Scientist: The target is an SCP domain-containing protein from Peronosporaceae, possibly just one domain of it: MAQANQNAAALLARVNKERAAHGLKPVCSNKKLQAAAERHVKDQSKTDYISDTGTDDSNPETRVTDAGYKWQSVSEAIDAGNANADAVVDWWMRNEARETILGKYTMAGSAYAYNPNTYSKHTWVQVFATGSSEACDA

The starting design is a minibinder of 84 residues: MITLIVNLKKPVKKSELPKPKSGKIIVPNIDPDNPDLVPYDSAIVYEIDSNEEAKELQEEVIKFGKENPELKIPFGHATSKSLQ

In silico complex, binder last:
Amino acid sequence: MAQANQNAAALLARVNKERAAHGLKPVCSNKKLQAAAERHVKDQSKTDYISDTGTDDSNPETRVTDAGYKWQSVSEAIDAGNANADAVVDWWMRNEARETILGKYTMAGSAYAYNPNTYSKHTWVQVFATGSSEACDA
Amino acid sequence: MITLIVNLKKPVKKSELPKPKSGKIIVPNIDPDNPDLVPYDSAIVYEIDSNEEAKELQEEVIKFGKENPELKIPFGHATSKSLQ
């Protein structure tokens, strides 16, 4: 299994462990949200500048819409610089991303990219969403 | 307003931090007996007024991290939207 897939899975697992510790239901994976997260992590890993706004002027909700997910709510957390998923989520739980991690969402997409030519090297994107017509991956 | 979140893994003097041109730095848990020192393991929040300043500040934070590699400075961003 590719390192990027292993890290994305570890990110989702660690997020769900954190949610369980706070009495929340896990978020399930959804391939459309995965595609949105992969699009943005690849875009953001190209340089050391990170933003919720993509270099193509996309934002979290337009990336999720473009992936075909019919959302009622969307959120996104980004990390650059941490080498493993535990460090990423520990960091998010200490800052304003905490509300995103513990938010009322049912589904998620997780993605990771590595670029040795950047200061940060490691880029992580976690997308959360709720959509009543959408479903967990089988 | 744009929020840039920076984690410091070692204590630093507040005067040594990259400074925003027009925004502000929020430092939690300042010791009143040592107000110039940013505690280690702090999530420092930069509130930034424009995208141009946010890009310039991120470049300055990266330079600071290269000059101080023991700090291991990660960046973060989070956003949400509810509609429908």

Where do they meet?

Colleague: All structures and outcomes here are computed predictions, not measurements. The binder's fourth strand pairs with a target strand, its F75, H77, T79 and K81 forming backbone hydrogen bonds to target A80, I78, E76 and V74. The binder's first helix rests against target D48, Y49 and Y119, while its first and third strands face target W91, R94 and N95.

Scientist: Would S80F count as an affinity-maturing mutation?

Colleague: No, it erodes predicted affinity. Binder S80, on the fourth strand, sits against target S75, and with phenylalanine the candidate has no reliable placement. The ring may be too bulky beside the paired strands.

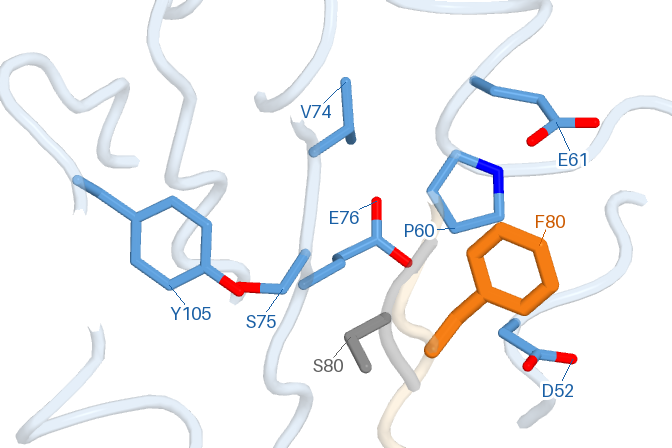
S80F near target S75 and E76, with the old side chain gray, the new one orange and target residues blue. Each close-up shows one of several predicted models, with close polar atoms joined by dashes; only those that persist from model to model count as bonds in the text.

Scientist: Does F75A leave binding better or worse than the baseline?

Colleague: Worse, by prediction. Binder F75 pairs with target A80 through its backbone. Alanine could do that too, yet no convincing complex emerges, suggesting that the ring itself helps seat the strand.

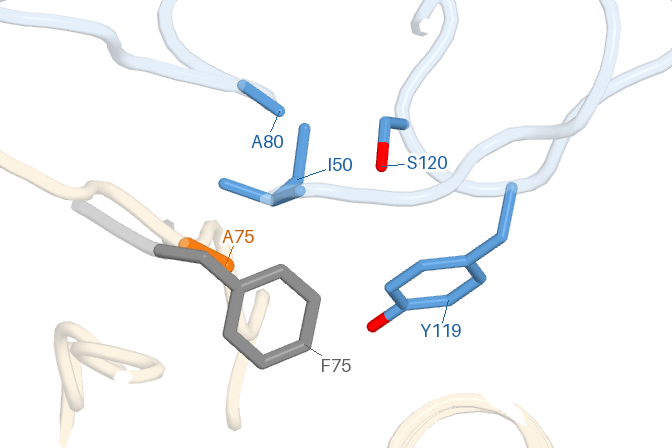
F75A with target I50, A80 and Y119.

Scientist: What do D41Y, G76L and H77R together do to affinity?

Colleague: They lower predicted affinity. On the binder's third strand, D41 forms a salt bridge with target R94. On its fourth, G76 grazes target I78 and W91, and H77 lies against target D52 and I78. With the larger replacements, docking becomes uncertain, and no single mutation can be blamed.

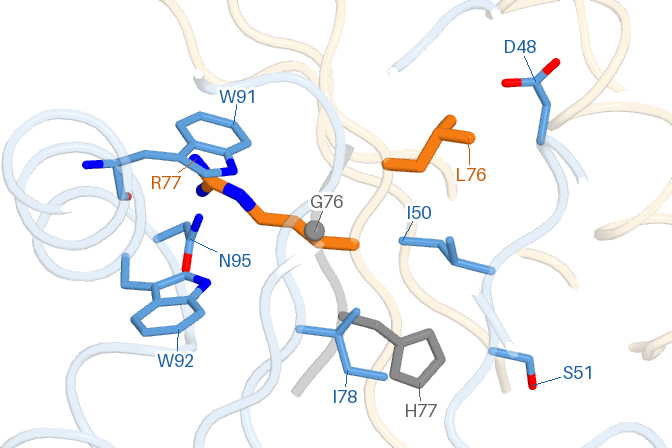
H77R and G76L, overlaid on the baseline pose, near target I50, I78 and W91.

Scientist: Does F75Y improve binding?

Colleague: No, predicted binding worsens. The baseline's pairing with target A80 gives way to an uncertain placement. Since alanine also fares badly, this spot seems to favor a ring without a polar hydroxyl.

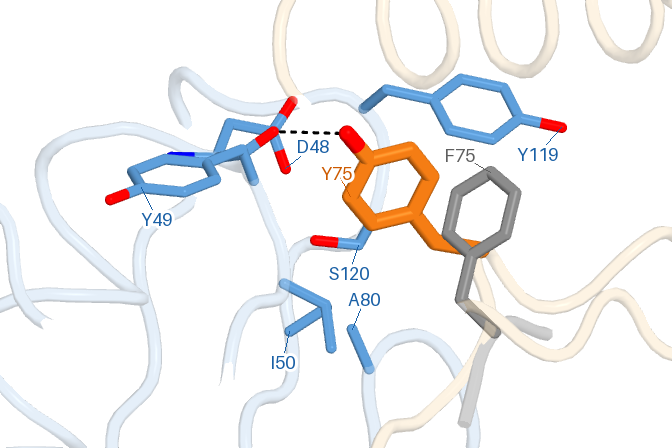
F75Y with target I50, A80 and Y119.

Scientist: Q58H: keep or toss?

Colleague: Toss; modelled binding worsens. Q58, on the binder's first helix, leans on target Y49 and hydrogen-bonds to the backbone of target I50. The candidate finds no dependable fit, perhaps because histidine cannot reproduce the amide's reach and geometry.

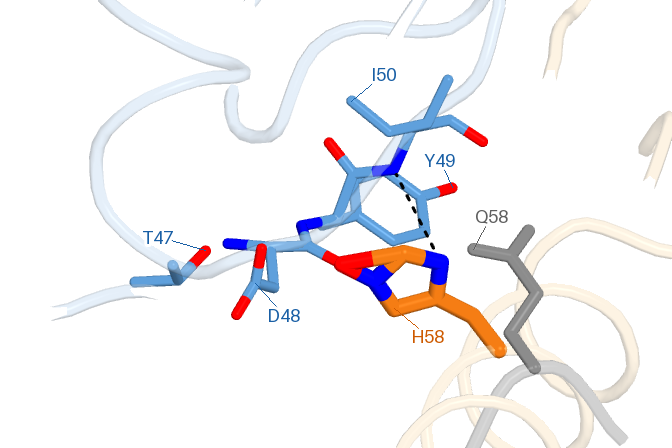
Q58H beside target Y49 and I50.

Scientist: Would K55Y mature affinity?

Colleague: No, it is predicted to erode it. K55, on the same binder helix, rests against target Y49. Tyrosine might seem a natural stacking partner, but the complex becomes ill-defined, and the contacts don't show why.

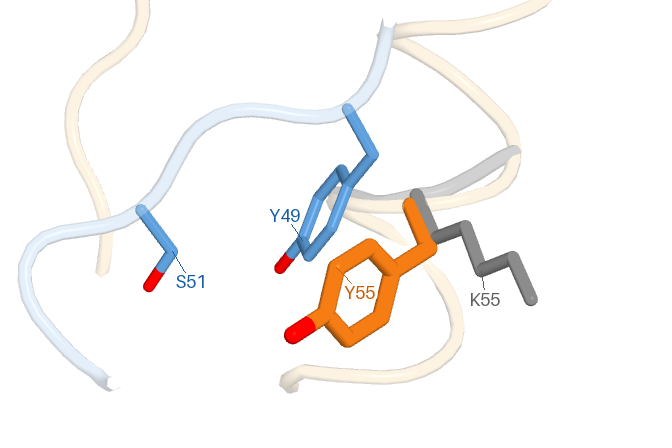
K55Y, overlaid on the baseline pose, with target Y49 and S51.

Scientist: Tell me whether D41Q leaves binding better or worse.

Colleague: Worse in the prediction, with no trustworthy docking. Glutamine lacks the charge behind binder D41's salt bridge to target R94, so that attraction probably helps hold the starting design, which remains the baseline.

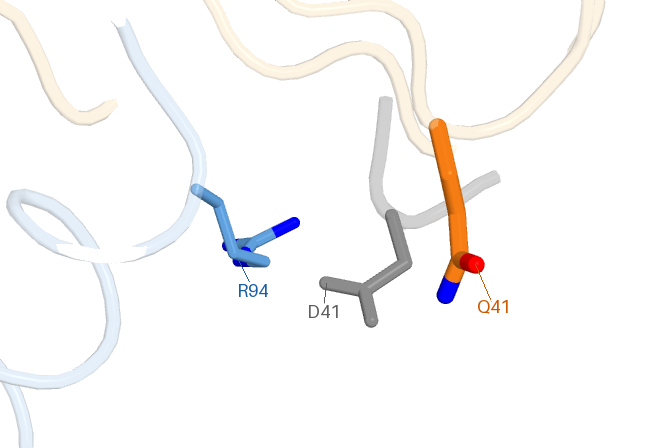
D41Q with target R94.

Scientist: What do N51K, P74S and L83P do to affinity?

Colleague: They raise predicted affinity greatly, and all enter the baseline. On the binder's fourth strand, P74 only rests against target N82, whereas S74 hydrogen-bonds to it and contacts target G81. Helix residue K51 brushes target T53 as well as Y49. In the binder's tail, P83 loses leucine's close contact with target W71 and backbone bond to Q72. Target W91 also trades binder I5 for K9. The serine may secure the end of the paired strand, but its share isn't isolated.

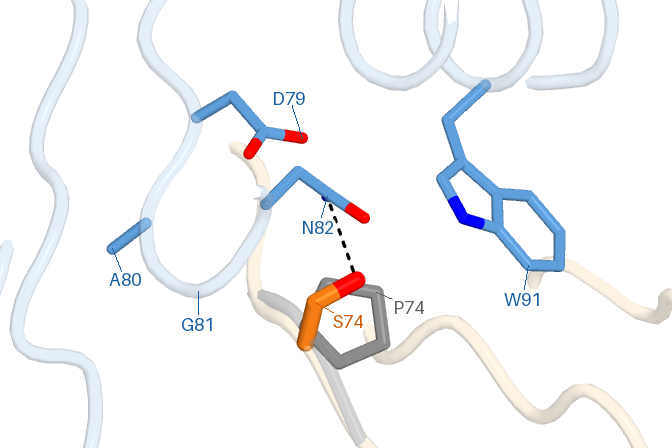
P74S with target G81 and N82.

Scientist: Does H77Y improve on that?

Colleague: No, computed binding is worse. Binder Y77 retains histidine's contacts with target D52 and I78, including the backbone pairing, and adds target S51. Those contacts don't explain the decline.

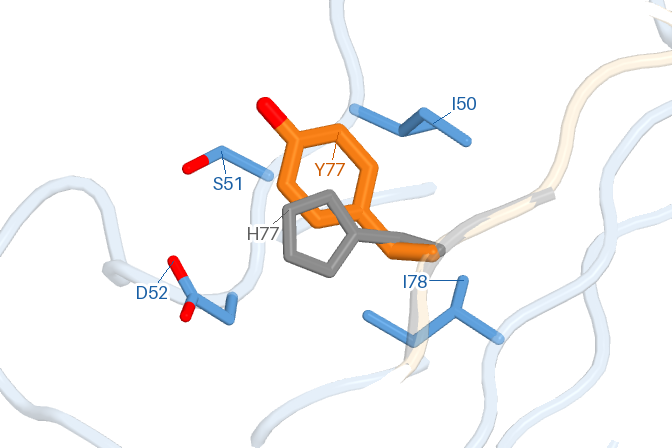
H77Y among target S51, D52 and I78.

Scientist: K9E: keep or toss, binding-wise?

Colleague: Keep; predicted binding improves, making this the baseline. Binder loop residue K9 lies against target W91, close to the positive R94. Glutamate only skims W91, but plausibly relieves that repulsion. Elsewhere, binder H77 gains a hydrogen bond to target D52, and binder I62 loses contact with target D48.

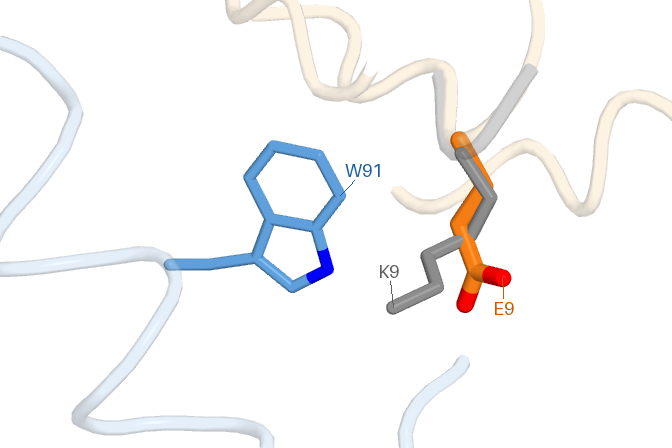
K9E beside target W91.

Scientist: Would A43G be an affinity-maturing change?

Colleague: No, predicted affinity stays flat, so alanine stays. Binder A43, on the third strand, sits against target N95, while glycine only grazes W91, R94 and N95. Binder I5 picks up target E96 and binder H77 loses its hydrogen bond to target D52, shifts that may offset each other.

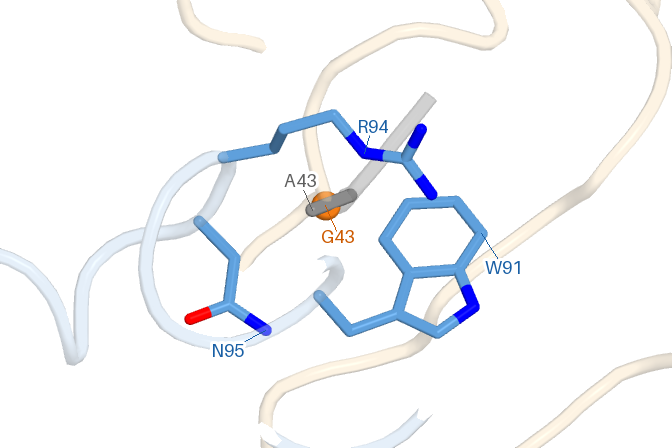
A43G facing target W91, R94 and N95.

Scientist: Is binding better or worse with H77M?

Colleague: Better, as modelled, and it joins the baseline. Binder M77 gives up histidine's hydrogen bond to target D52, but still contacts D52 and I78 and reaches S51. Binder T79 now hydrogen-bonds to target D52 and touches P60, losing a backbone bond to T100, and binder I62 regains target D48. Tyrosine also reaches S51, so methionine's advantage more likely lies in its slim, flexible shape.

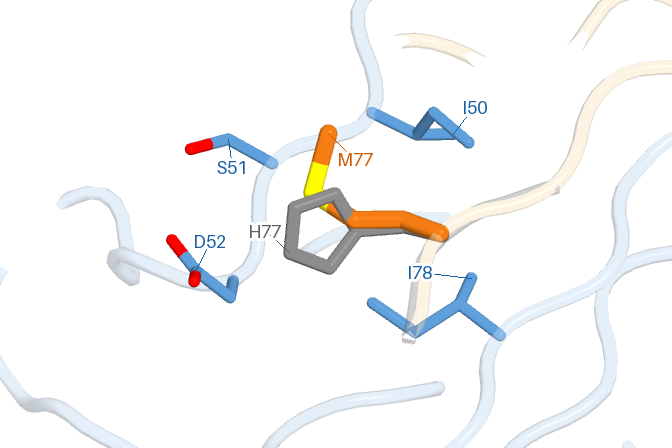
H77M among target S51, D52 and I78.

Scientist: What happens to affinity with E59D, A78V and S82G?

Colleague: It is predicted to rise, and all carry forward. On the binder's fourth strand, V78 contacts target A77 in addition to A97. Helix position 59 has no lasting target contact either way, and loop residue G82 merely brushes target Q72 and S73, where serine rests on S73. Binder N7 gains a hydrogen bond to target N95. Valine suits strands and may fill space better, though the gain belongs to the set.

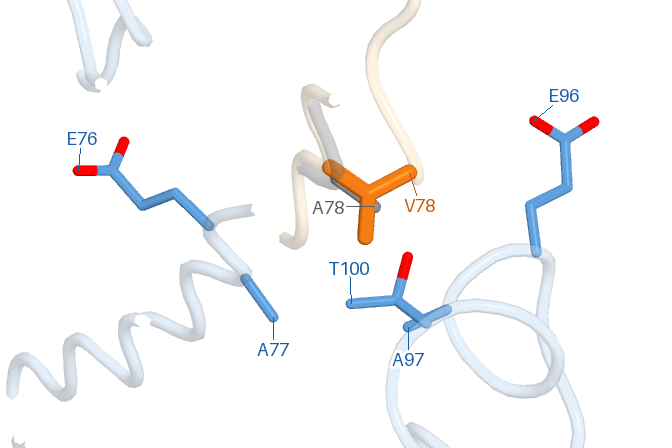
A78V near target A77 and A97.

Scientist: Do L8E, G65Q and I73V improve binding?

Colleague: No, they make predicted binding far worse. On the binder's helix, Q65 turns a glancing contact with target Y119 into packing and a hydrogen bond, while loop residue V73 stays peripheral. But E8 loses leucine's light touch on target W91, and its first-strand neighbors L4, I5 and N7 lose their packing against target I50, N95 and W91. New contacts from binder M1 and A43 don't compensate. The charge may unsettle that strand, although L8E isn't tested alone.

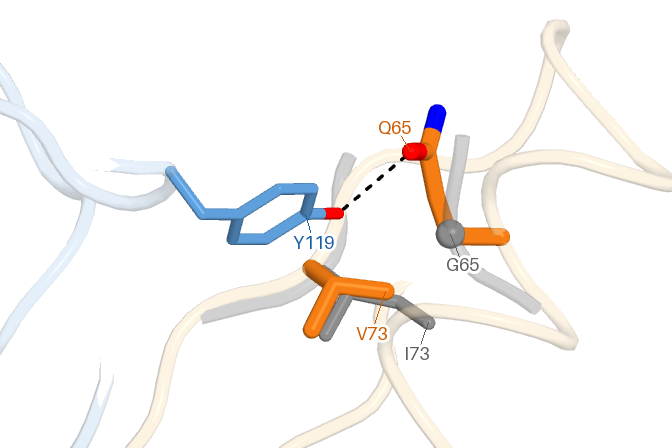
G65Q and I73V with target Y119.

Scientist: Keep or toss V45I?

Colleague: Either; predicted binding is unaffected, and the baseline retains valine. Binder V45, on the third strand, rests on target E96, which isoleucine hardly reaches. Binder I5 takes up that contact and binder Q84 hydrogen-bonds to target Y105, with no net benefit.

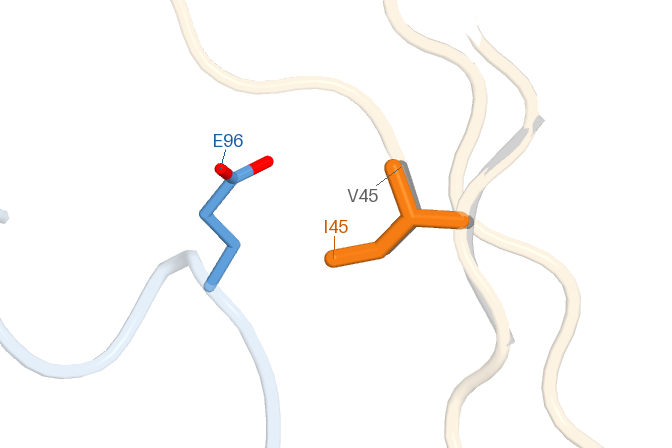
V45I beside target E96.

Scientist: Would N7M mature affinity?

Colleague: No, computed affinity stays level, so asparagine remains. Both residues lie against target W91 from the binder's first strand. Methionine drops the hydrogen bond to target N95, suggesting that bond is dispensable.

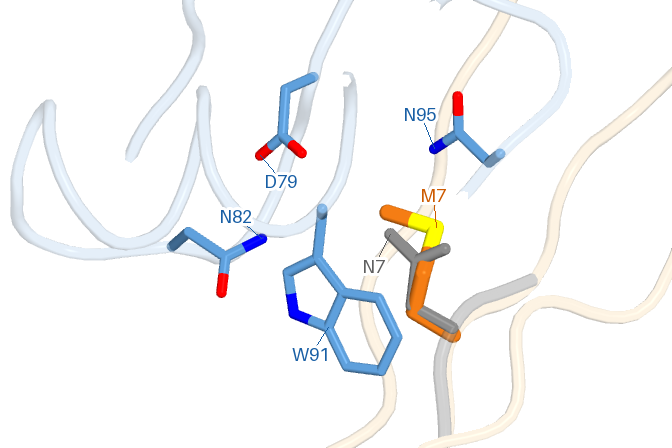
N7M with target W91 and N95.

Scientist: Do N7S, I73L and K81Y leave binding better or worse?

Colleague: Worse, by prediction. Binder S7 retains target W91 but loses the bond to N95, and binder L73 still just grazes target Y119. On the fourth strand, Y81 preserves lysine's contacts with target E61, W71 and V74, adding P60 and a hydrogen bond to E61, while binder S80 bonds to target S75. Removing a positive charge near E61 might outweigh these additions, but the mutations can't be separated.

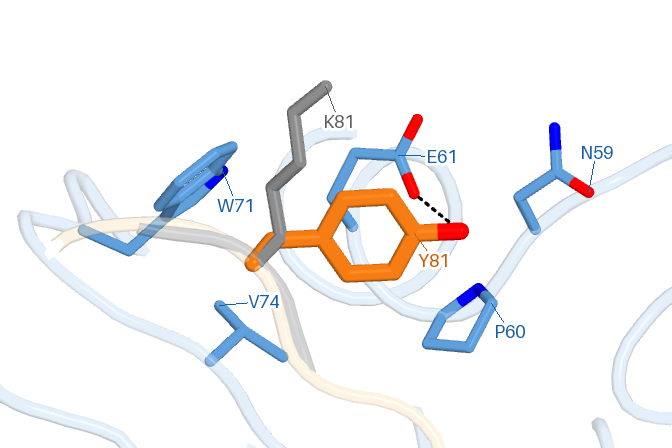
K81Y among target P60, E61 and W71.

Scientist: What does E9Q do to affinity?

Colleague: Nothing meaningful; predicted affinity holds steady, and glutamate stays. Either residue only skims target W91 from the binder's loop. This suggests K9E helps by removing lysine near target R94, with no need for a negative charge.

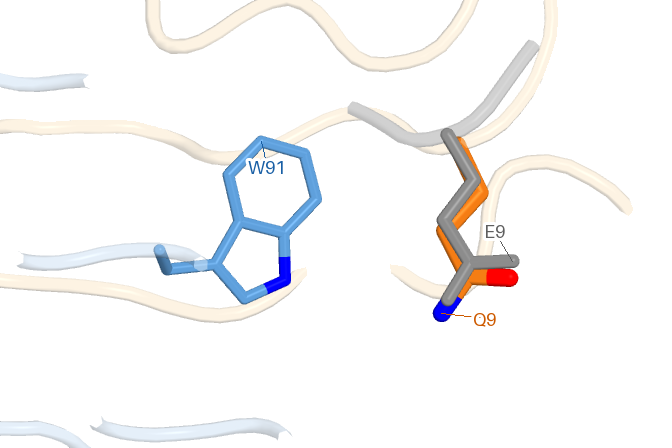
E9Q beside target W91.

Scientist: Which design is best overall?

Colleague: The one carrying K9E, N51K, E59D, P74S, H77M, A78V, S82G and L83P, with a confidently modelled interface and far better predicted binding than the start: MITLIVNLEKPVKKSELPKPKSGKIIVPNIDPDNPDLVPYDSAIVYEIDSKEEAKELQDEVIKFGKENPELKISFGMVTSKGPQ

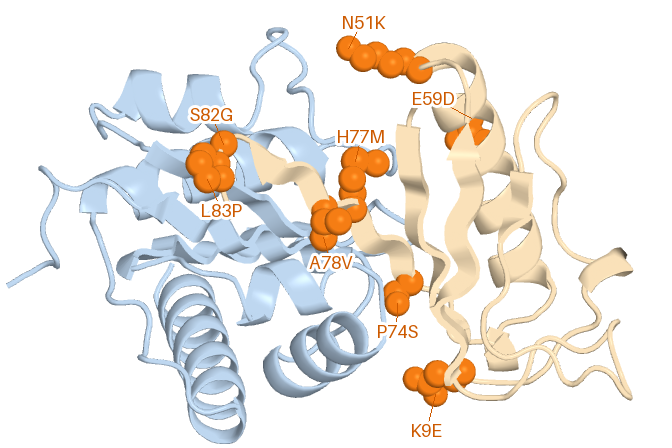
The final complex, with the target pale blue, the binder pale orange and side chains that differ from the start as orange spheres.

Scientist: So what does this target want from a binder?

Colleague: The predictions favor a binder strand paired along target V74 to A80, with phenylalanine at 75 against target I50 and Y119, flexible methionine at 77 and a small residue at 80. Binder T79 bonds to target D52, and binder K81 lies by target E61. Serine at 74 and valine at 78 are supported only as parts of combinations.

On one flank, they favor retaining binder K55 and Q58 against target Y49. On the other, near target R94, they favor an acidic or neutral polar residue at binder position 9 and, at least in the starting design, aspartate at 41. Binder positions 7, 43 and 45 show some tolerance.

They disfavor alanine or tyrosine at binder position 75, large rings at 55, 77 and 80, lysine at 9 and, less certainly, a charge at 8. Extra contacts or hydrogen bonds alone don't ensure better predicted binding.